# Side-chain requirements of a minibinder against an FHA domain-containing protein

The target, from an FHA domain-containing protein of *Aureliella helgolandensis*, has the sequence: MPSFIGLNFGRETENNTSGAVILRGPHQSIQLDIGHDGAVTIPVKDADGDPIDLDDSTLRLIIKDYRGANVATLENGSIARESPNVTVTVNGAATAKRRTLRWHLLDITDGGLVEVAAGYFPVY

The starting design, an 86-residue minibinder, has the sequence: QDEVDVDLDFSNDDFDYVKATSKSGYHLEVSGEFYEEYGEIDVLIHIWEKGADTDDESQAKLFMVKIKSKKRKPKLRLDLDFLLNQ

The predicted pose of the binder on its target:
């Protein structure tokens, strides 16, 4: 079971270098039961809490384990959407044991790379 | 008593993953994702008790931590006495 903690880290000088465009709000934790095999609904909102319009977007969902190994990659045709939500199927093999998965929902329209949602699937 | 220094390196990828062992012999695996635009690093800390099966993620204690930093080579100091007494 995850525990909340405080860590004592130093703050770093701002180093704002370009990377993938981040459009989403904060990471979302969407808890799944052990053995979950089916639909997961992800709300997709920007940092201000406004829905992100994905109707004309080409989407990709990447699910990784805690070590960064790919667990699943769902392409656009496997990602149902009805703004502000997307719905995907998460395989029961990915949720068979207590673990925490990382996920990233990407808009890859026209060769772009825009993160429109991200978070965790805590499985317990 | 029991501290662990962990160096993450996001110079080539916005993800990094390292293993560490505390002075008392706890096994740790620390992974982070770097979010430049927010100045944040999302960190997962897995800690296995001595004698636990470190190939079994379900035996680890998990800590989910968000760190304010834009540094691509952050140095983290983890206080296991604090973490394990939660």
């Amino acid at each position: 079971m995850p525990s909340f903690i405080g860590l004592n880290f130093g703050r770093e000088t701002e180093n704002n270098t370009s990377g993938a465009v981040i459009l989403r709000g904060p990471h979302q934790s969407i808890q799944l039961d052990i053995g979950h095999d089916g639909a997961v609904t992800i709300p997709v909102k920007d940092a201000d809490g406004d829905p992100i319009d994905l109707d004309d977007s080409t989407l990709r969902l990447i699910i990784k384990d805690y070590r960064g190994a790919n667990v699943a990659t769902l392409e656009n045709g496997s990602i149902a959407r009805e703004s502000p939500n997307v719905t995907v199927t998460v395989n029961g093999a990915a949720t068979a044991k207590r673990r925490t998965l990382r996920w990233h929902l990407l808009d890859i329209t026209d060769g772009g790379l825009v993160e429109v949602a991200a978070g965790y699937f805590p499985v317990y | 008593q029991d501290e662990v220094d962990v160096d993450l390196d996001f110079s080539n990828d916005d993800f990094d993953y390292v293993k560490a062992t505390s002075k008392s012999g706890y096994h740790l695996e620390v992974s982070g994702e770097f979010y430049e635009e927010y100045g944040e690093i999302d960190v997962l800390i897995h800690i296995w008790e001595k004698g636990a099966d470190t190939d079994d993620e379900s035996q680890a204690k998990l800590f989910m931590v968000k760190i304010k930093s834009k540094k691509r080579k952050p140095k983290l100091r983890l206080d296991l006495d604090f973490l394990l007494n939660q």

The site on the target combines a strand surface, carrying Thr100, Arg102, His104 and Tyr120, with loops that present Ile22, Arg24 and His27 in one stretch and Tyr66 and Arg67 in another. The binder meets it with a β-sheet and adjoining loops. All structures and outcomes here are computed, and none is confirmed by experiment. Each step edits the incumbent, meaning the best design so far, and is judged against it.

## The sheet face and its flanking loops

The first edit, p.Tyr17Trp, is expected to strengthen the complex. On binder strand 2, Tyr17 both lies against target Arg67 and hydrogen-bonds to it. Tryptophan keeps only the packing, and the binder shifts. A broader ring may suit the arginine's flat, charged group well enough to outweigh the lost bond. The variant becomes the incumbent.

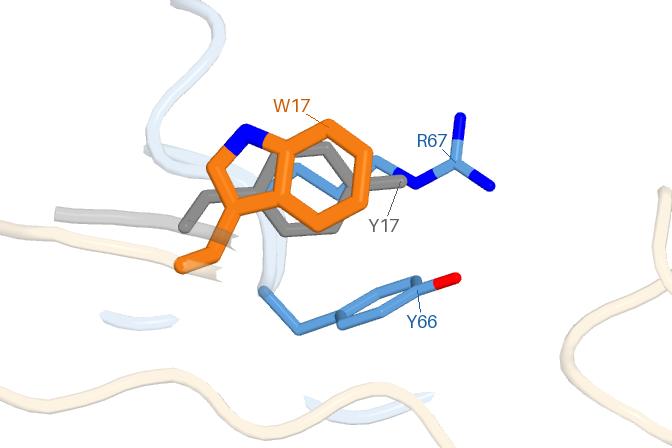
The p.Tyr17Trp edit beside target Tyr66 and Arg67, with the old side chain gray, the new one orange and target residues blue. The close-ups each come from a single predicted structure, whose polar contacts are dashed; the text counts only contacts that most of the models share.

The p.Glu29Val + p.Leu44Glu variant seems, in prediction, to bind far less strongly, and no reliable pose emerges. In the incumbent, Glu29 on strand 3 hydrogen-bonds to target Tyr66 and forms a salt bridge with Arg67, while Leu44 on strand 4 rests against target Arg102 and Tyr120. Valine cannot make those polar links, and glutamate brings charge to a packing position. Either could be responsible.

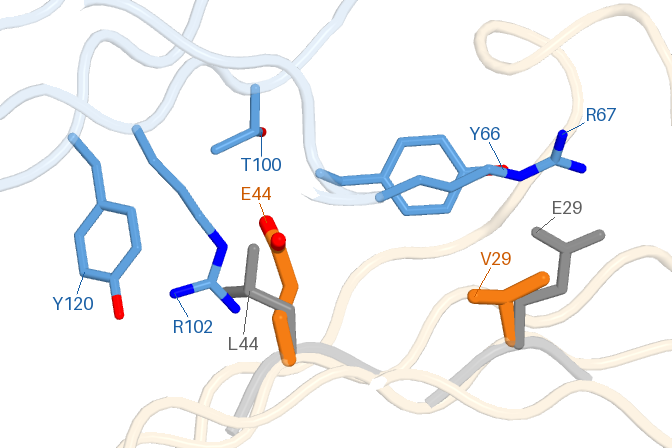
The p.Glu29Val + p.Leu44Glu variant laid onto the incumbent's pose, with target Tyr66, Arg67, Thr100, Arg102 and Tyr120.

The predicted outcome of p.Asp13Ser + p.Glu37Asp is a less stable complex. Both positions lie in binder loops: Asp13 hydrogen-bonds to target Ser18, and Glu37 just grazes target Ile22. Neither shorter replacement holds a steady contact, and the pose moves. Reach may matter at these edges, although the two effects cannot be separated.

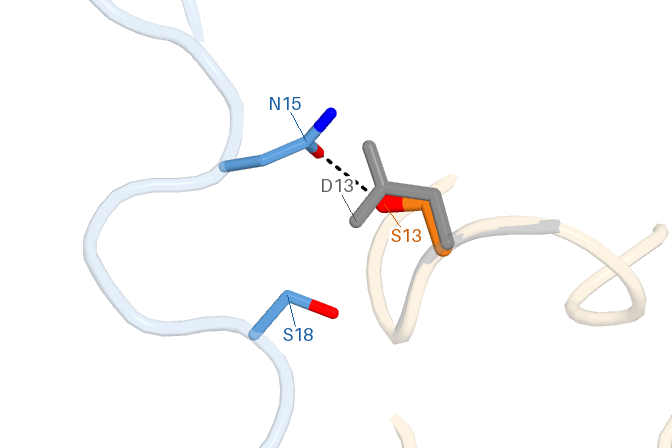
The p.Asp13Ser edit near target Asn15 and Ser18.

With p.Ala60Arg, computed binding falls sharply, and the binder cannot be placed with confidence. Ala60, in a binder loop, hydrogen-bonds through its backbone to target Arg98. A long, positive side chain plausibly crowds this close approach or is repelled by target Arg98 and Arg99.

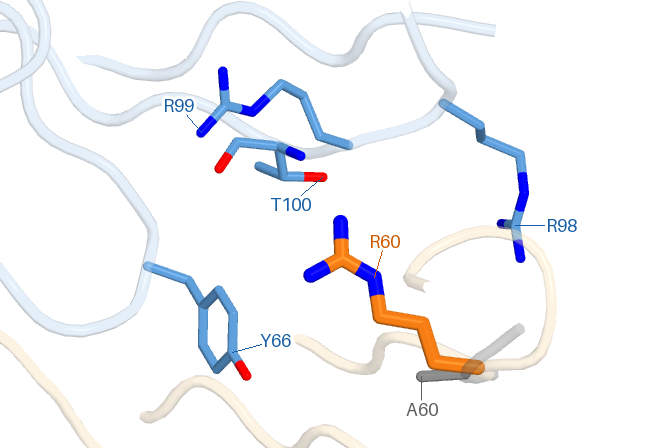
The p.Ala60Arg variant laid onto the incumbent's pose, with target Tyr66, Arg98, Arg99 and Thr100.

## Strands 2 and 3

Modelled with the target, p.Val30Ile + p.Tyr35Asn appears about equal to the incumbent. Position 30 on strand 3 has no steady target contact in either form. Further along, Tyr35 covers target Ile22, Arg24 and His27 and hydrogen-bonds to His27, whereas asparagine makes a hydrogen bond to Arg24. Binder Glu33 replaces Asp42 as a bonding partner of target His27, and binder Tyr38 reaches target Gly25, but binder Lys19 nears the like-charged target Arg67. Gains and losses may cancel, and neither edit is kept.

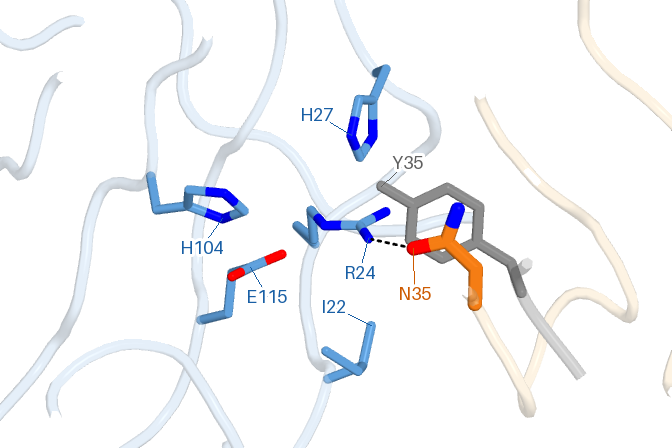
The p.Tyr35Asn edit among target Ile22, Arg24, His27, His104 and Glu115.

The p.Trp17Tyr + p.Leu80Ile variant behaves as a weaker binder in prediction. Tyrosine regains its hydrogen bond to target Arg67, but binder Phe15 loses its packing against target Arg102, and binder Tyr35 leaves target Ile22. Position 80, in the binder's helix, has no steady target contact before or after. The result agrees with the earlier preference for tryptophan, though the helix edit may contribute.

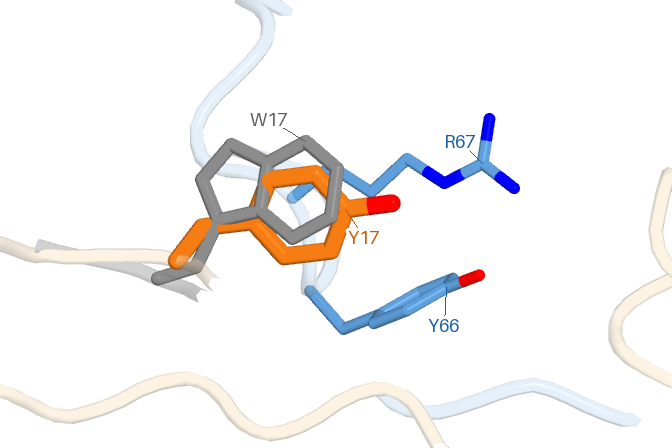
The p.Trp17Tyr edit beside target Tyr66 and Arg67.

The edit p.Phe15Trp is expected to weaken the complex. Phe15 on strand 2 fits against target Arg67, Gly68 and Arg102. Tryptophan keeps these contacts and adds Tyr66, but the binder shifts, and its Ser31 loses hydrogen bonds to target Arg102 and the Tyr66 backbone. The larger ring apparently gains surface at the expense of the neighbouring polar network.

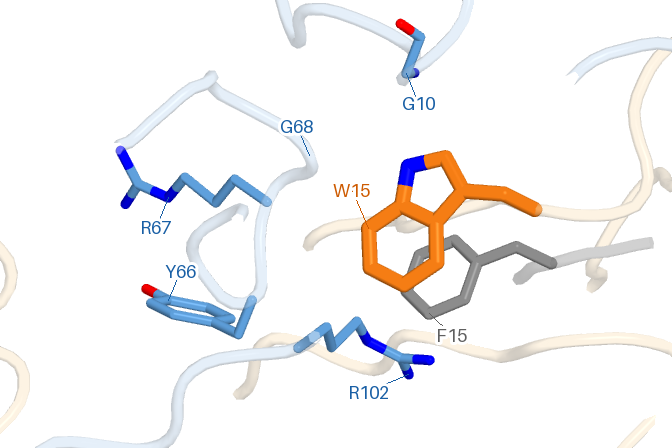
The p.Phe15Trp edit with target Gly10, Tyr66, Arg67, Gly68 and Arg102.

## Around target Tyr66 and Arg102

The p.Glu57Pro variant is predicted to bind much less strongly than the incumbent and has no dependable pose. From a binder loop, Glu57 lies against target Tyr66 and Arg99 and hydrogen-bonds to the Thr100 backbone. Proline lacks both the reach and the carboxylate, and it may also distort the loop.

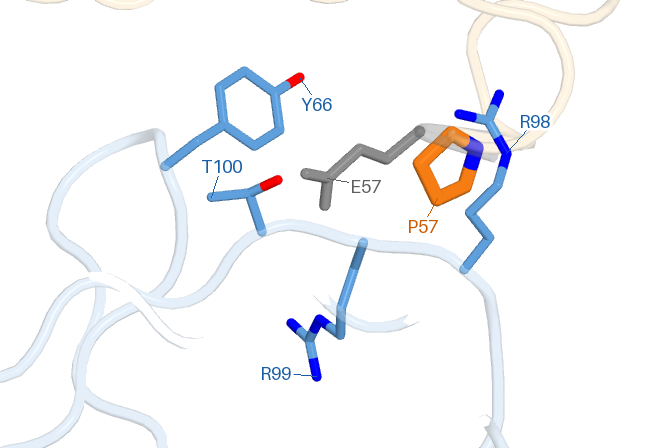
The p.Glu57Pro variant laid onto the incumbent's pose, with target Tyr66, Arg98, Arg99 and Thr100.

The computed effect of p.His46Met is severe destabilization, again without a trustworthy pose. His46 on strand 4 leans on target Tyr66. Flexible methionine may be a poor substitute for a flat ring there, but that contact alone does not explain so large a loss.

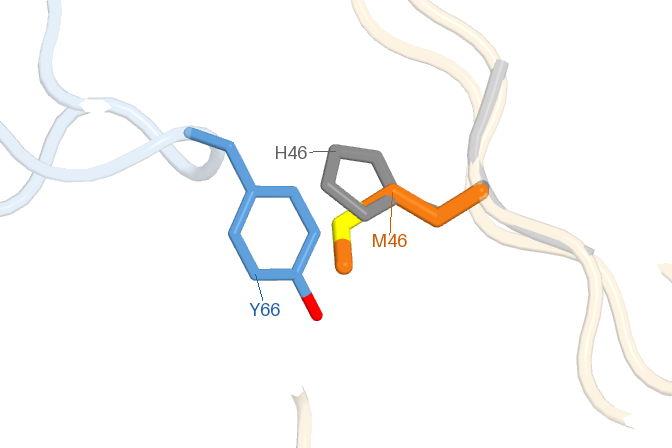
The p.His46Met variant laid onto the incumbent's pose, beside target Tyr66.

For p.Gly32Ile, predicted binding moves downward. Position 32 on strand 3 only brushes target Arg102, with either residue. The pose shifts, and binder Asp42 no longer rests on target His27. The branched side chain may disturb how the sheet sits while offering the target nothing new.

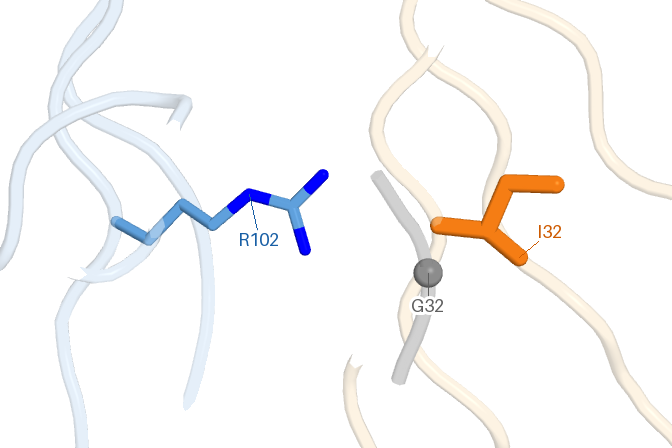
The p.Gly32Ile edit near target Arg102.

In the modelled complex, p.Tyr35Ser + p.Leu44Tyr appears a far weaker binder, with no well-defined pose. Serine removes the ring that covers target Ile22, Arg24 and His27, and tyrosine adds bulk where Leu44 meets target Arg102 and Tyr120. Since an earlier variant tolerates losing Tyr35, suspicion falls on position 44, although neither edit is tested alone.

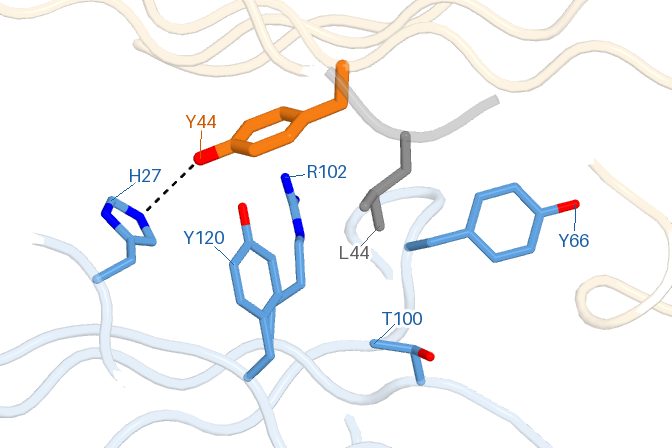
The p.Leu44Tyr edit with target His27, Tyr66, Thr100, Arg102 and Tyr120.

## The Ile22 and Arg99 edges of the target site

The p.Glu37Gln + p.Asp42Asn variant behaves as a greatly improved binder in prediction. Each edit turns an acid into a neutral amide of similar size. Where Glu37 only grazes target Ile22, glutamine packs against it and hydrogen-bonds to its backbone, perhaps because an amide can donate a hydrogen bond and a carboxylate cannot. On strand 4, Asn42 stays against target His27 but loses the hydrogen bond that Asp42 makes to it. Binder Met64 also gains contact with target Pro122. Neutral groups may be easier to bury here, but the credit belongs to the pair, and both edits enter the incumbent.

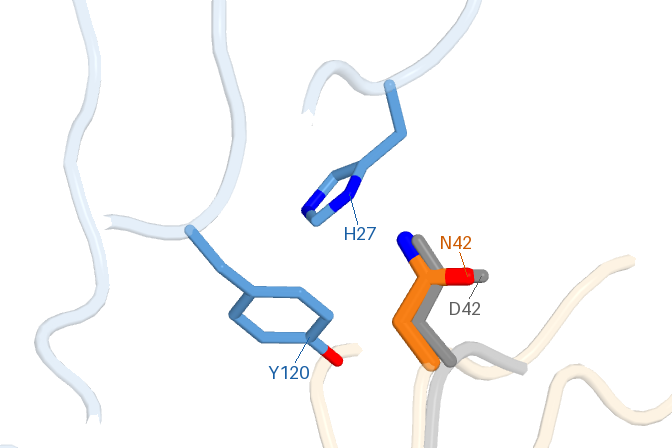
The p.Asp42Asn edit near target His27 and Tyr120.

The edit p.Glu57Asp is expected to weaken the complex greatly. In the new incumbent, Glu57 forms a salt bridge with target Arg99 alongside its earlier contacts. Aspartate still touches target Tyr66, but it pairs with Lys97 instead and loses both Arg99 and the Thr100 backbone. Binder Met64 also leaves target Pro122. Negative charge alone appears insufficient without glutamate's length.

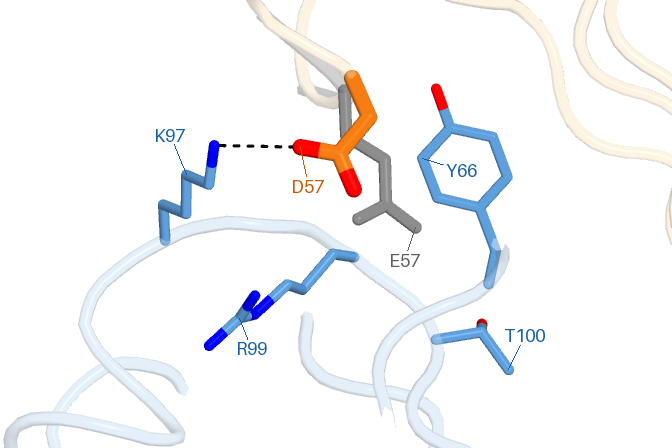
The p.Glu57Asp edit with target Tyr66, Lys97, Arg99 and Thr100.

The p.Tyr38Asp + p.Trp48Leu variant seems to bind far less strongly in prediction, and its placement is unresolved. Tyr38, in a binder loop, lies on target Ile22 and hydrogen-bonds to the Arg24 backbone, while Trp48 on strand 4 meets target Tyr66. Two aromatic contacts are removed at once, and either loss could be decisive.

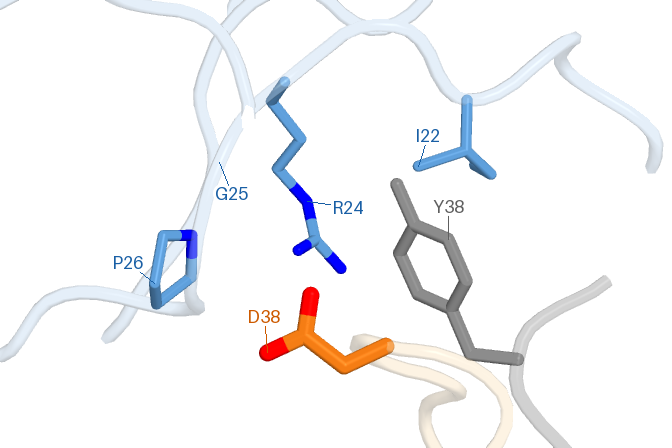
The p.Tyr38Asp edit, with the variant laid onto the incumbent's pose, beside target Ile22, Arg24, Gly25 and Pro26.

The predicted outcome of p.Glu33Lys + p.Tyr38Phe is a much less stable complex. Glu33 on strand 3 forms a salt bridge with target Arg102 and a hydrogen bond with His104, whereas lysine merely touches His104. Phe38, lacking a hydroxyl, rests on target Arg24 without the backbone bond or the Ile22 contact. In the shifted pose, binder Tyr35 gains packing on target His27 and Glu115, while binder Met64 loses target Pro122. Charge reversal beside an arginine is a plausible cause, but the missing hydroxyl may share the blame.

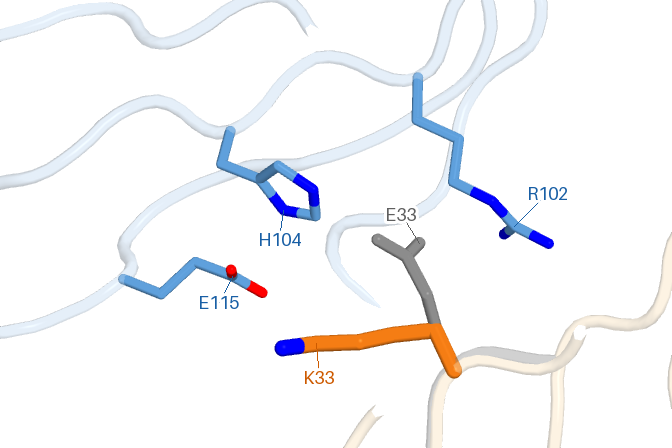
The p.Glu33Lys edit, with the old binder laid onto the new pose, near target Arg102, His104 and Glu115.

With p.Tyr35Asn alone, predicted binding rises. In this incumbent, Tyr35 lies against target Ile22 and Arg24 and hydrogen-bonds to Glu115. Asparagine keeps only the Ile22 contact, yet binder Tyr38 now packs on target Arg24 and bonds to the Gly25 backbone, and binder Asn42 gains a backbone hydrogen bond to target Arg102. The smaller residue may let its neighbours settle closer. Its earlier neutral showing could reflect either the accompanying p.Val30Ile or the acids then at positions 37 and 42. The edit is carried forward.

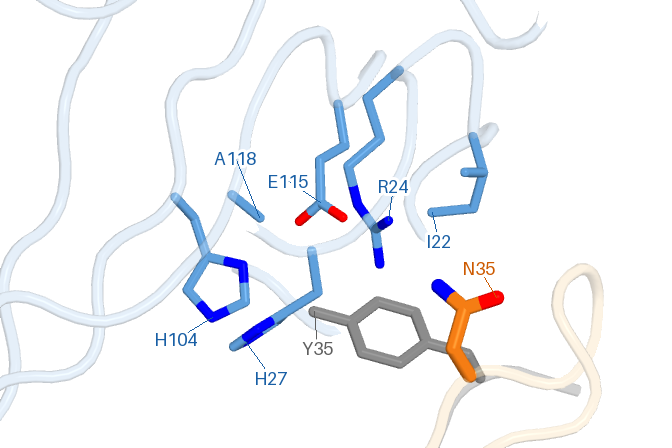
The p.Tyr35Asn edit among target Ile22, Arg24, His27, His104, Glu115 and Ala118.

Modelled with the target, p.Glu57Tyr appears a far weaker binder. Glutamate's links to target Tyr66, Arg99 and Thr100 disappear, and the binder adopts a different pose, with Tyr57 touching target Gln31 and hydrogen-bonding to target Tyr124. Like proline and aspartate, tyrosine presumably cannot place a carboxylate where the original arrangement needs one.

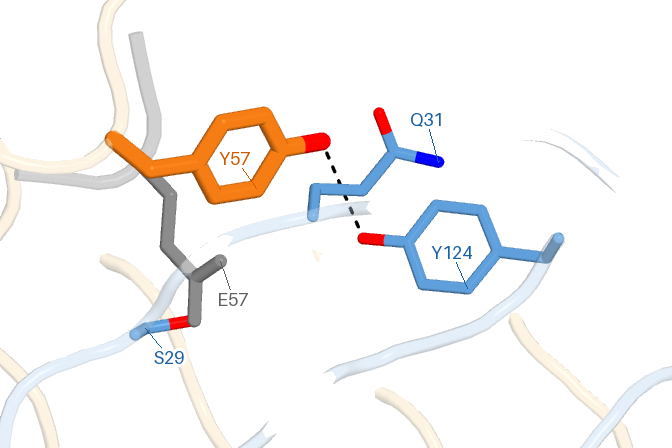
The p.Glu57Tyr edit, with the old binder laid onto the new pose, near target Ser29, Gln31 and Tyr124.

## The interface as a whole

The best design carries p.Tyr17Trp + p.Tyr35Asn + p.Glu37Gln + p.Asp42Asn. It is predicted to bind far better than the starting design, and its interface is modelled with confidence.

Its sequence is: QDEVDVDLDFSNDDFDWVKATSKSGYHLEVSGEFNEQYGEINVLIHIWEKGADTDDESQAKLFMVKIKSKKRKPKLRLDLDFLLNQ

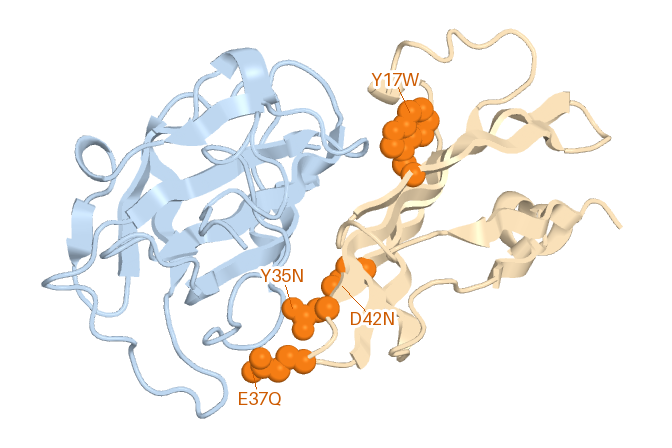
The final complex, with the target pale blue, the binder pale orange and side chains that differ from the start as orange spheres.

The predictions favor a binder that surrounds target Tyr66 and Arg67 with rings: phenylalanine at 15, tryptophan at 17, histidine at 46 and, less certainly, tryptophan at 48. Glutamates at binder positions 29, 33 and 57 meet target Arg67, Arg102 and Arg99, respectively, with the clearest evidence at 57. Binder Ser31 adds hydrogen bonds, and Leu44 supplies central packing, though it is only ever edited in pairs. Toward target Ile22 and His27, the preference is for neutral amides at binder positions 35, 37 and 42, with Tyr38 retained to bond to the target loop's backbone.

The predictions disfavor extra bulk at binder positions 15 and 32, arginine at 60, methionine at 46 and every replacement tried for Glu57. Variants that put charge or a ring at 44, or lysine at 33, also fare poorly, although a second edit accompanies each.